# Nanobody substitutions at the surface of a Ciceribacter BON domain-containing protein

The nanobody covers a surface of this Ciceribacter BON domain-containing protein made up of helical residues, a neighbouring loop and the edge of a strand. All structures and binding effects described here come from computation, not experiment.

Target sequence: MPAERNAGTRSGDSREKTRDDALIADQVAAQLEQNPFLDPRSVSVSVEHRRVVLAGVVDTPEASLRAERDALSIEGVYACENRLEVGASESGRLRDG

Starting nanobody: EVQLVESGGGLVQPGGSLRLSCAASGFTISDYSMSWVRQAPGKGLEWVSYISDEEGSTNYADSVKGRFTISRDNSKNTLYLQMNSLRAEDTASYYCARYDKDYRRMDVWGQGTLVTVSS

Predicted structure:
């Protein structure tokens, strides 16, 4: 799964690692846009050293779990830290709630 | 139908060993790249190990290198994770996952097997 190994010590500067993380962030965001269980505008994605952090608000615990799996599923992701909050649904028509 | 079923988890003391199995059905395991992924209680998902399709190239998270070995037995259509020198921080549910060939992302996950490392 991991990308190719860079043999040079000085050639692996922070700019190159930042570019890999940016690609991962784009791919995670794209995956979340295809997820029918959440609104991707409510989720922020940040990536450092191939570690994804998800933050924001989703409607259900299931949406939170699915977002985490979406992130880890992207090739090259080493870990996902889930900081999503599950927000209270407010429909105004809840009968017995 | 396509399924992955993990087994072999349990309680073990620090320094001990376990071998996890991941039985695949509905597809030929050597046709797909696969990974082991774990999740410690209350924590996020962490990739553990990877094995490529047909050639069988492997890779490991730094936290498990030298202690864990991924392998497969094509005649049994089964993926393995041999875990040696276990530590408390290895306590987690362990999942195997198959990568989709087209989108290069995990498309099938097992149900998980719990490994508890406790003195």
């Amino acid at each position: 799964m991991p990308a190719e190994r860079n043999a040079g010590t000085r050639s692996g500067d922070s700019r190159e690692k930042t570019r890999d993380d940016a690609l991962i962030a784009d791919q995670v965001a794209a995956q979340l846009e295809q997820n029918p269980f959440l609104d991707p505008r409510s989720v922020s994605v940040s990536v450092e050293h191939r570690r994804v952090v998800l933050a924001g608000v989703v409607d259900t615990p299931e949406a939170s779990l699915r977002a985490e799996r979406d992130a880890l599923s992207i090739e090259g992701v080493y870990a996902c830290e889930n900081r999503l909050e599950v927000g209270a649904s407010e429909s105004g028509r809840l009968r017995d709630g | 139908e396509v399924q992955l079923v993990e087994s072999g988890g349990g309680l073990v003391q620090p320094g001990g060993s376990l071998r996890l199995s991941c039985a695949a059905s509905g597809f030929t395991i050597s046709d797909y790249s696969m990974s082991w992924v774990r999740q410690a209680p209350g924590k996020g998902l962490e990739w553990v190990s990877y094995i490529s399709d047909e050639e069988g190239s492997t890779n490991y998270a730094d936290s498990v290198k030298g202690r864990f070995t991924i392998s497969r037995d094509n005649s049994k259509n089964t993926l393995y994770l041999q875990m040696n020198s276990l530590r408390a921080e290895d306590t987690a549910s362990y999942y195997c996952a198959r990568y989709d060939k087209d989108y290069r992302r995990m498309d099938v996950w097992g149900q998980g097997t719990l490994v508890t490392v406790s003195s």

Numbering runs sequentially along each chain, without an antibody scheme. Initially, the binder's framework residues Val37, Gln39, Leu45, Trp47 and Trp109 together meet target Glu68, Arg69, Leu72, Tyr78 and Cys80, while CDR3 lies against target Gln31, Ser73 and Glu75. Every substitution is in the binder, and each variant is built on and compared with the current lead, at first the starting nanobody.

## 1. p.Asn59Phe/p.Met106Asp

The variant p.Asn59Phe/p.Met106Asp ranks far lower than the starting design. Asn59 in CDR2 has no stable contact, whereas Met106 in CDR3 rests on target Leu72 and Ser73 and pairs backbones with Ser73. No reliable pose emerges. A carboxylate beside leucine is plausibly costly, although neither substitution is tested alone.

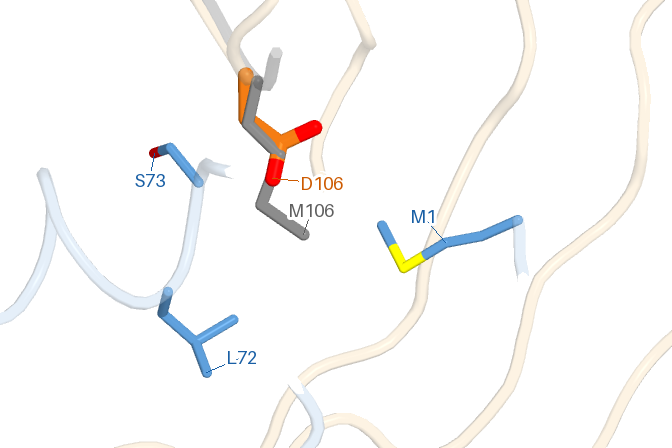
Binder p.Met106Asp overlaid on the earlier pose near target Leu72 and Ser73, with the old side chain gray, the new one orange and target residues blue. In every panel, a dashed line is a polar contact in that particular model; the text counts only contacts that most of the models share.

## 2. p.Arg105Tyr

With p.Arg105Tyr, predicted affinity is higher, and this variant becomes the current lead. Arg105 in CDR3 hydrogen-bonds to target Gln31 and lies against Gln31 and Ser73. Tyrosine keeps only the Ser73 contact, and the pose shifts. The Gln31 bond thus seems dispensable, but the contacts do not explain the gain.

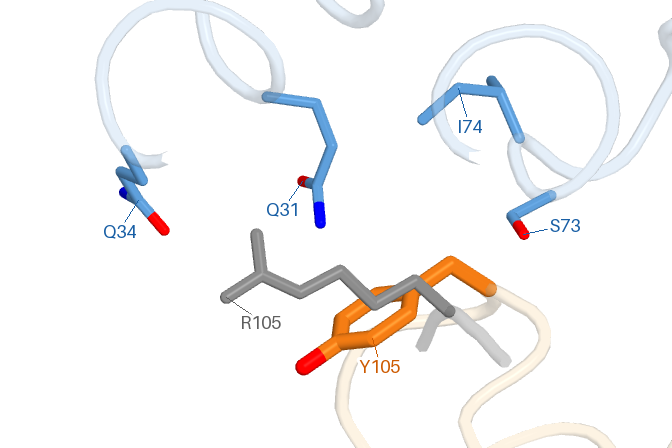
Binder p.Arg105Tyr with target Gln31 and Ser73.

## 3. p.Ser35Asp

Carrying p.Ser35Asp, the nanobody is much less likely to bind, by the model. Ser35 in CDR1 only grazes target Arg10, and the aspartate variant cannot be placed with confidence. So marginal a contact does not account for the drop.

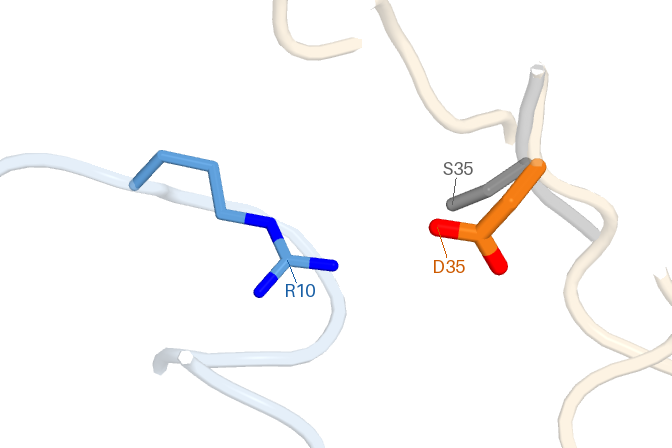
Binder p.Ser35Asp overlaid on the earlier pose near target Arg10.

## 4. p.Tyr99Arg

The substitution p.Tyr99Arg is far inferior by the score. Tyr99 in CDR3 hydrogen-bonds to target Arg10 and rests against Glu75. In a shifted pose, arginine gives up both for a hydrogen bond to the target's Ser73 backbone, apparently a poor exchange in this version of the loop.

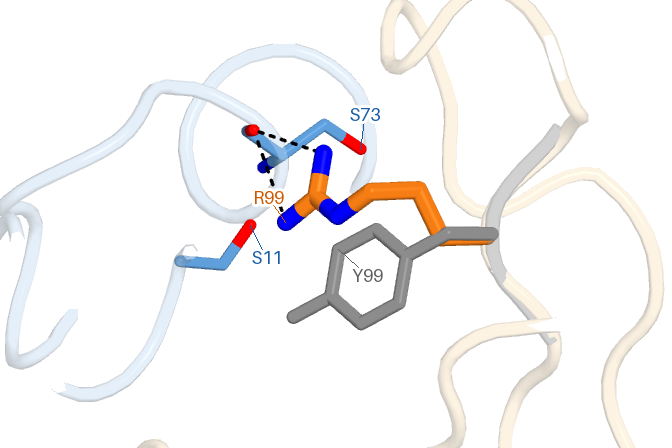
Binder p.Tyr99Arg with target Ser11 and Ser73, the old binder superposed on the new pose.

## 5. p.Ser35Trp/p.Tyr99Trp

Predicted affinity is much lower for p.Ser35Trp/p.Tyr99Trp. Trp35 finds no lasting partner, and Trp99 keeps contact with target Glu75 but lacks the hydrogen bond to Arg10. The pose moves, separating binder Arg104 from target Glu75 and binder Met106 from target Leu72. Two bulky indoles may be more than this arrangement accommodates.

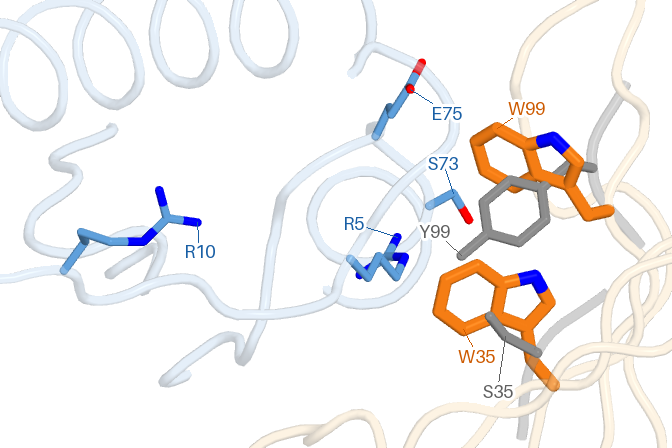
Binder p.Ser35Trp/p.Tyr99Trp with target Arg10, Ser73 and Glu75.

## 6. p.Tyr99Arg/p.Tyr105Val/p.Met106Leu

The combination p.Tyr99Arg/p.Tyr105Val/p.Met106Leu ranks higher and is carried forward as the current lead. Arg99 trades the bond to target Arg10 for one to the Ser73 backbone, this time while staying against Glu75. Val105 still touches target Ser73, and Leu106 retains methionine's contacts while adding a backbone hydrogen bond to Ser73. The pose shifts, and binder Arg104 loses its packing and backbone bond with target Glu75. Since Arg99 alone ranks far lower, its value seems to depend on the accompanying residues.

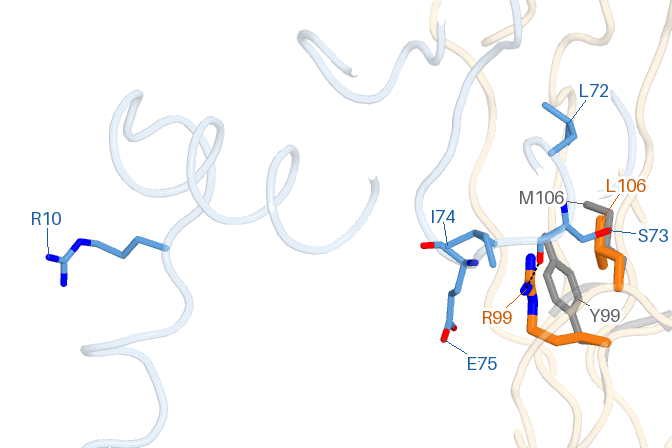
Binder p.Tyr99Arg and p.Met106Leu with target Arg10, Leu72, Ser73 and Glu75.

## 7. p.Ser35Asp/p.Tyr103Lys

By the model, p.Ser35Asp/p.Tyr103Lys is more likely to bind, and it takes over as the current lead. Position 35 makes no persistent contact before or after. Lys103 in CDR3 brushes target Gln34, where tyrosine had no regular partner, and binder Arg104 regains contact with target Glu75. The benefit may be indirect and cannot be assigned to either substitution. Asp35, unfavourable in variant 3, is tolerated in this background.

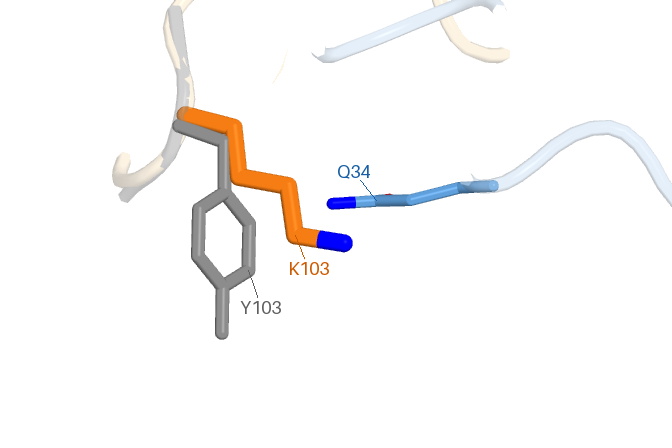
Binder p.Tyr103Lys with target Gln34.

## 8. p.Arg104Ile/p.Leu106Tyr

The pair p.Arg104Ile/p.Leu106Tyr ranks well below the current lead. Ile104 still lies against target Glu75 but, being uncharged, cannot reproduce arginine's salt bridge. Tyr106 contacts target Leu72 and Ser73 without leucine's backbone pairing, and binder Arg99 also loses its bond to Ser73. Packing alone seems unable to replace these polar links.

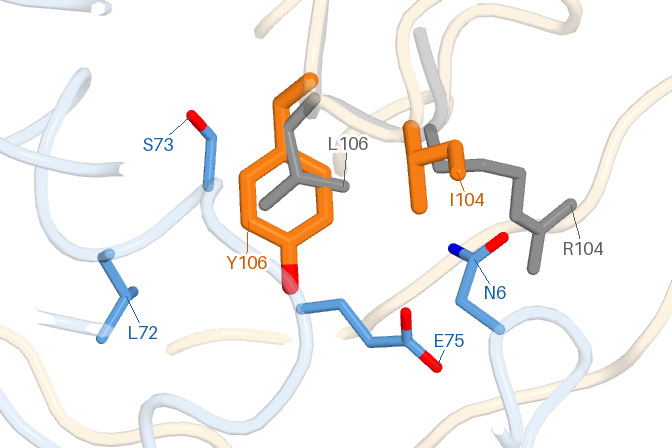
Binder p.Arg104Ile/p.Leu106Tyr with target Leu72, Ser73 and Glu75.

## 9. p.Arg99Glu/p.Arg104Tyr/p.Leu106Pro

For p.Arg99Glu/p.Arg104Tyr/p.Leu106Pro, predicted affinity is far lower, and no dependable pose is found. Both arginines beside target Glu75 are removed, one for a potentially repulsive carboxylate. Proline also lacks the amide hydrogen that position 106 may need for backbone pairing with target Ser73.

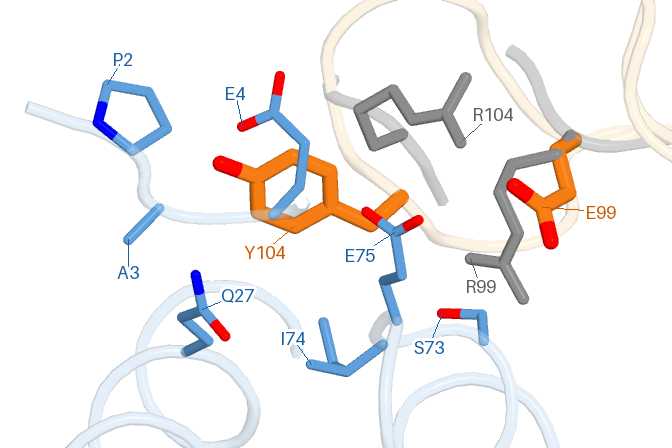
Binder p.Arg99Glu and p.Arg104Tyr overlaid on the earlier pose near target Ser73 and Glu75.

## 10. p.Arg99Lys/p.Arg104Ala/p.Leu106Pro

The variant p.Arg99Lys/p.Arg104Ala/p.Leu106Pro is markedly inferior by the score and has no trustworthy pose. Lysine preserves the charge at 99, but alanine cannot form the salt bridge to target Glu75, and proline again replaces the leucine that meets target Leu72 and Ser73. Whether lysine alone would serve remains open.

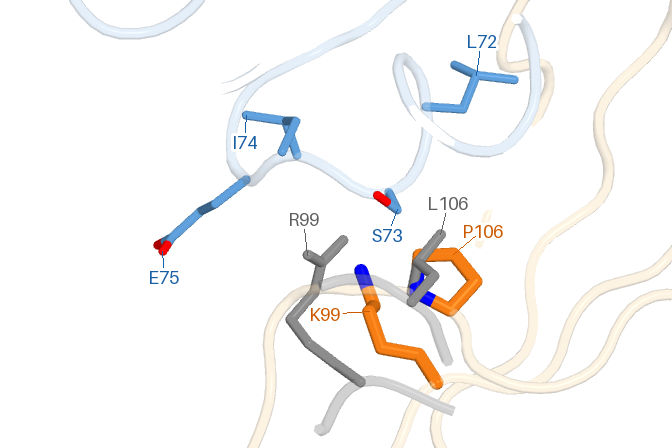
Binder p.Arg99Lys and p.Leu106Pro with target Leu72, Ser73 and Glu75.

## 11. p.Arg99Leu/p.Val105Pro

With p.Arg99Leu/p.Val105Pro, the design ranks much lower, and its placement is uncertain. The leucine side chain cannot donate arginine's hydrogen bond to the target's Ser73 backbone. Proline, replacing a valine that rests on Ser73, may also constrain the loop unfavourably.

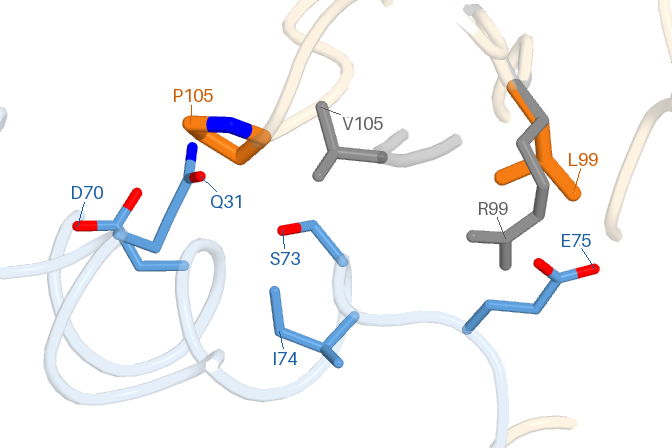
Binder p.Arg99Leu/p.Val105Pro overlaid on the earlier pose near target Ser73 and Glu75.

## 12. p.Arg99Tyr/p.Val105Tyr/p.Leu106Met

The model finds p.Arg99Tyr/p.Val105Tyr/p.Leu106Met far less likely to bind. The pose changes, and all three positions leave target Ser73: Tyr99 and Met106 meet target Arg69, while Tyr105 meets target Phe37 and Arg66. This design differs from variant 2 only by binder Asp35 and Lys103, suggesting that those residues suit the newer CDR3 better than the older one.

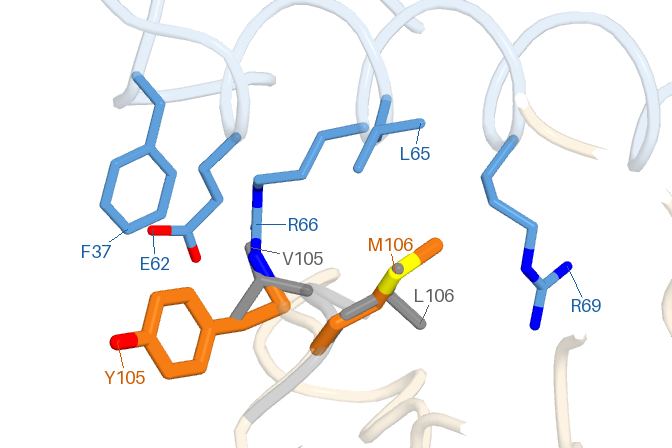
Binder p.Val105Tyr and p.Leu106Met with target Phe37, Arg66 and Arg69, the old binder superposed on the new pose.

## 13. p.Arg99Tyr/p.Arg104Lys

The substitutions p.Arg99Tyr/p.Arg104Lys give much lower predicted affinity and no credible pose. Lysine could in principle keep the salt bridge to target Glu75, but tyrosine removes the guanidinium that reaches the target's Ser73 backbone. This pairing cannot show whether Lys104 is itself harmful.

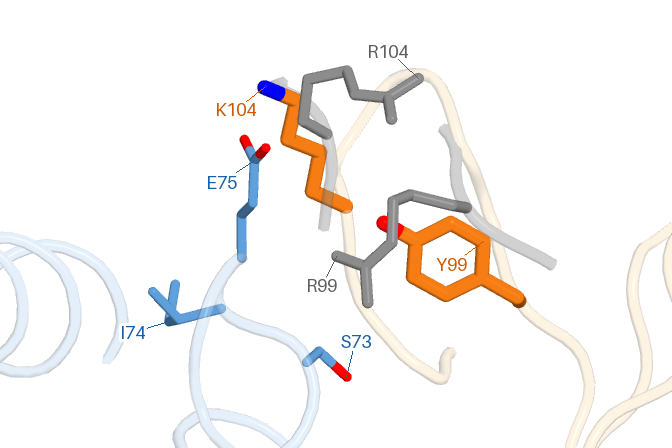
Binder p.Arg99Tyr/p.Arg104Lys with target Ser73, Ile74 and Glu75.

## 14. p.Lys103Arg/p.Leu106Ala

By the score, p.Lys103Arg/p.Leu106Ala is greatly inferior. Arg103 only skims target Gln31 and Gln34, much as lysine skims Gln34. Ala106 keeps contact and a hydrogen bond with target Ser73 but loses the backbone-to-backbone pairing and no longer reaches Leu72. Binder Arg104 also stops packing against target Glu75. The shortened side chain at 106 is a plausible cause, though not an isolated one.

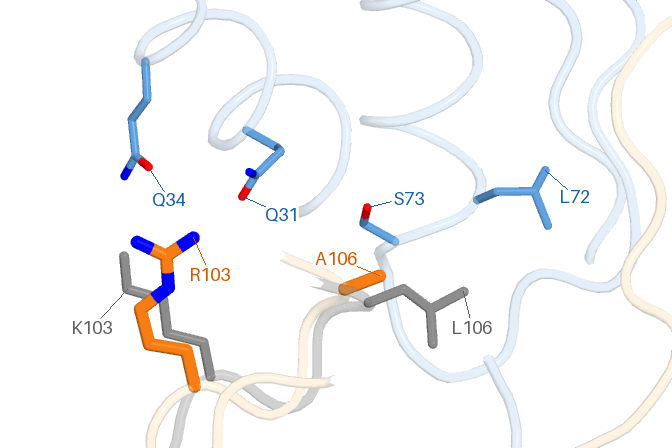
Binder p.Lys103Arg/p.Leu106Ala with target Gln31, Gln34, Leu72 and Ser73.

## 15. p.Arg99Tyr

On its own, p.Arg99Tyr ranks far lower. Tyrosine contacts and hydrogen-bonds to target Glu75, but the bond to the Ser73 backbone disappears, the pose shifts, and binder Leu106 comes away from target Leu72. This isolates arginine's importance in the current lead, reversing the preference seen in variant 4. Here it may help hold the loop in position.

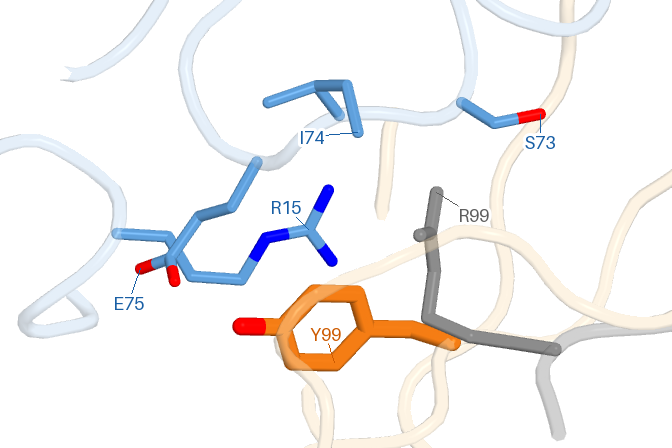
Binder p.Arg99Tyr with target Ser73, Ile74 and Glu75.

## 16. p.Asp35Ser/p.Glu54Tyr/p.Val105Pro

Predicted affinity is considerably lower with p.Asp35Ser/p.Glu54Tyr/p.Val105Pro, for which no pose is convincing. Neither Asp35 nor Glu54 in CDR2 has a stable target partner, leaving Val105, against target Ser73, as the only direct contact altered. Proline is again suspect, but indirect effects of the other two cannot be excluded.

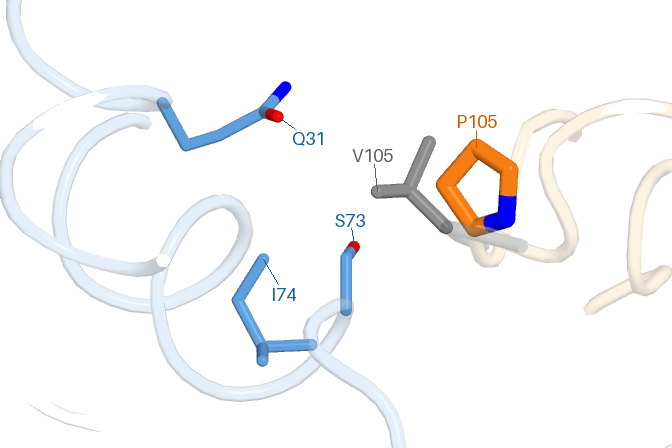
Binder p.Val105Pro with target Gln31, Ser73 and Ile74.

## 17. p.Val105Ile/p.Leu106His

The variant p.Val105Ile/p.Leu106His is much less likely to bind, according to the model. Ile105 keeps valine's contact with target Ser73. His106 retains a backbone hydrogen bond to Ser73 but loses the backbone-to-backbone pairing and the packing on Leu72 and Ser73. In the shifted pose, binder Arg99 and Arg104 no longer rest on target Glu75. A polar imidazole probably suits this site less well than leucine.

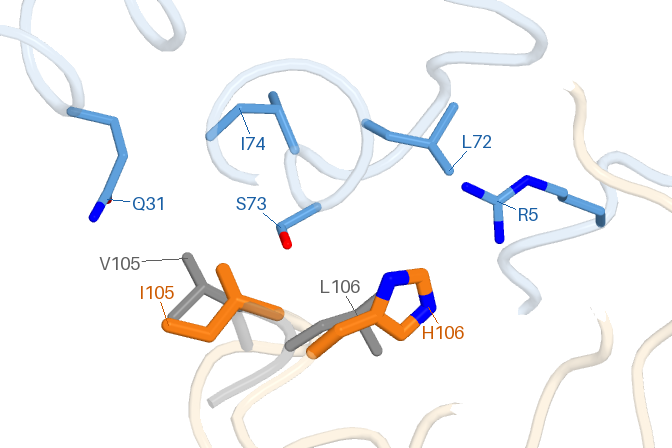
Binder p.Val105Ile/p.Leu106His with target Leu72, Ser73 and Ile74.

## Final design and target preferences

Variant 7 is the best design overall, ranking far higher than the start and having a confidently predicted interface. Its net changes are p.Ser35Asp/p.Tyr99Arg/p.Tyr103Lys/p.Arg105Val/p.Met106Leu.

Final nanobody: EVQLVESGGGLVQPGGSLRLSCAASGFTISDYSMDWVRQAPGKGLEWVSYISDEEGSTNYADSVKGRFTISRDNSKNTLYLQMNSLRAEDTASYYCARRDKDKRVLDVWGQGTLVTVSS

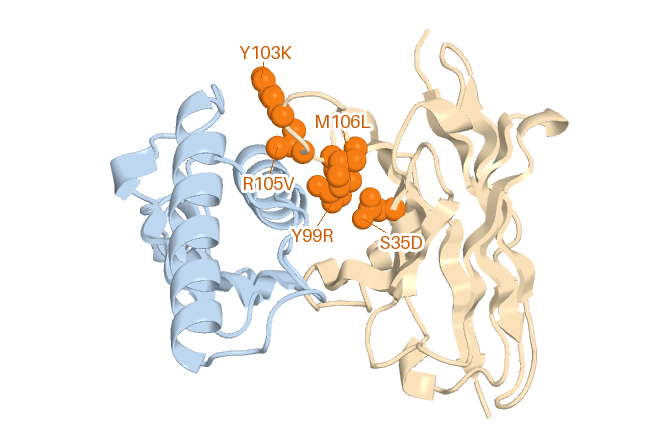
The whole final complex, with the target pale blue, the binder pale orange and side chains that differ from the start as orange spheres.

The predictions favour a binder that grips target Leu72, Ser73 and Glu75 with CDR3, supported by framework contacts that these variants leave untested. Binder Val37, Leu45 and Trp109 pack against the target helix at Arg69 and Leu72, Gln39 hydrogen-bonds to target Glu68, and Leu45 and Trp47 pair backbones with target Cys80 and Tyr78, respectively.

Within CDR3, the preferred residue at 106 is a flexible, medium-sized hydrophobic one, such as leucine, that reaches target Leu72 while pairing backbones with Ser73. Valine at 105 rests on target Ser73, and arginine at 104 supplies a salt bridge to target Glu75. Arginine at 99 bonds to the target's Ser73 backbone, but is favoured only in the remodelled loop. Binder Asp35 and Lys103 help as a pair despite little direct contact.

The predictions argue against proline at 105 or 106, against small, polar or aromatic residues at 106, and against removing either arginine from the final loop. Most of this evidence comes from combined substitutions, and positions 35 and 99 show that the same residue can fare differently as its surroundings change.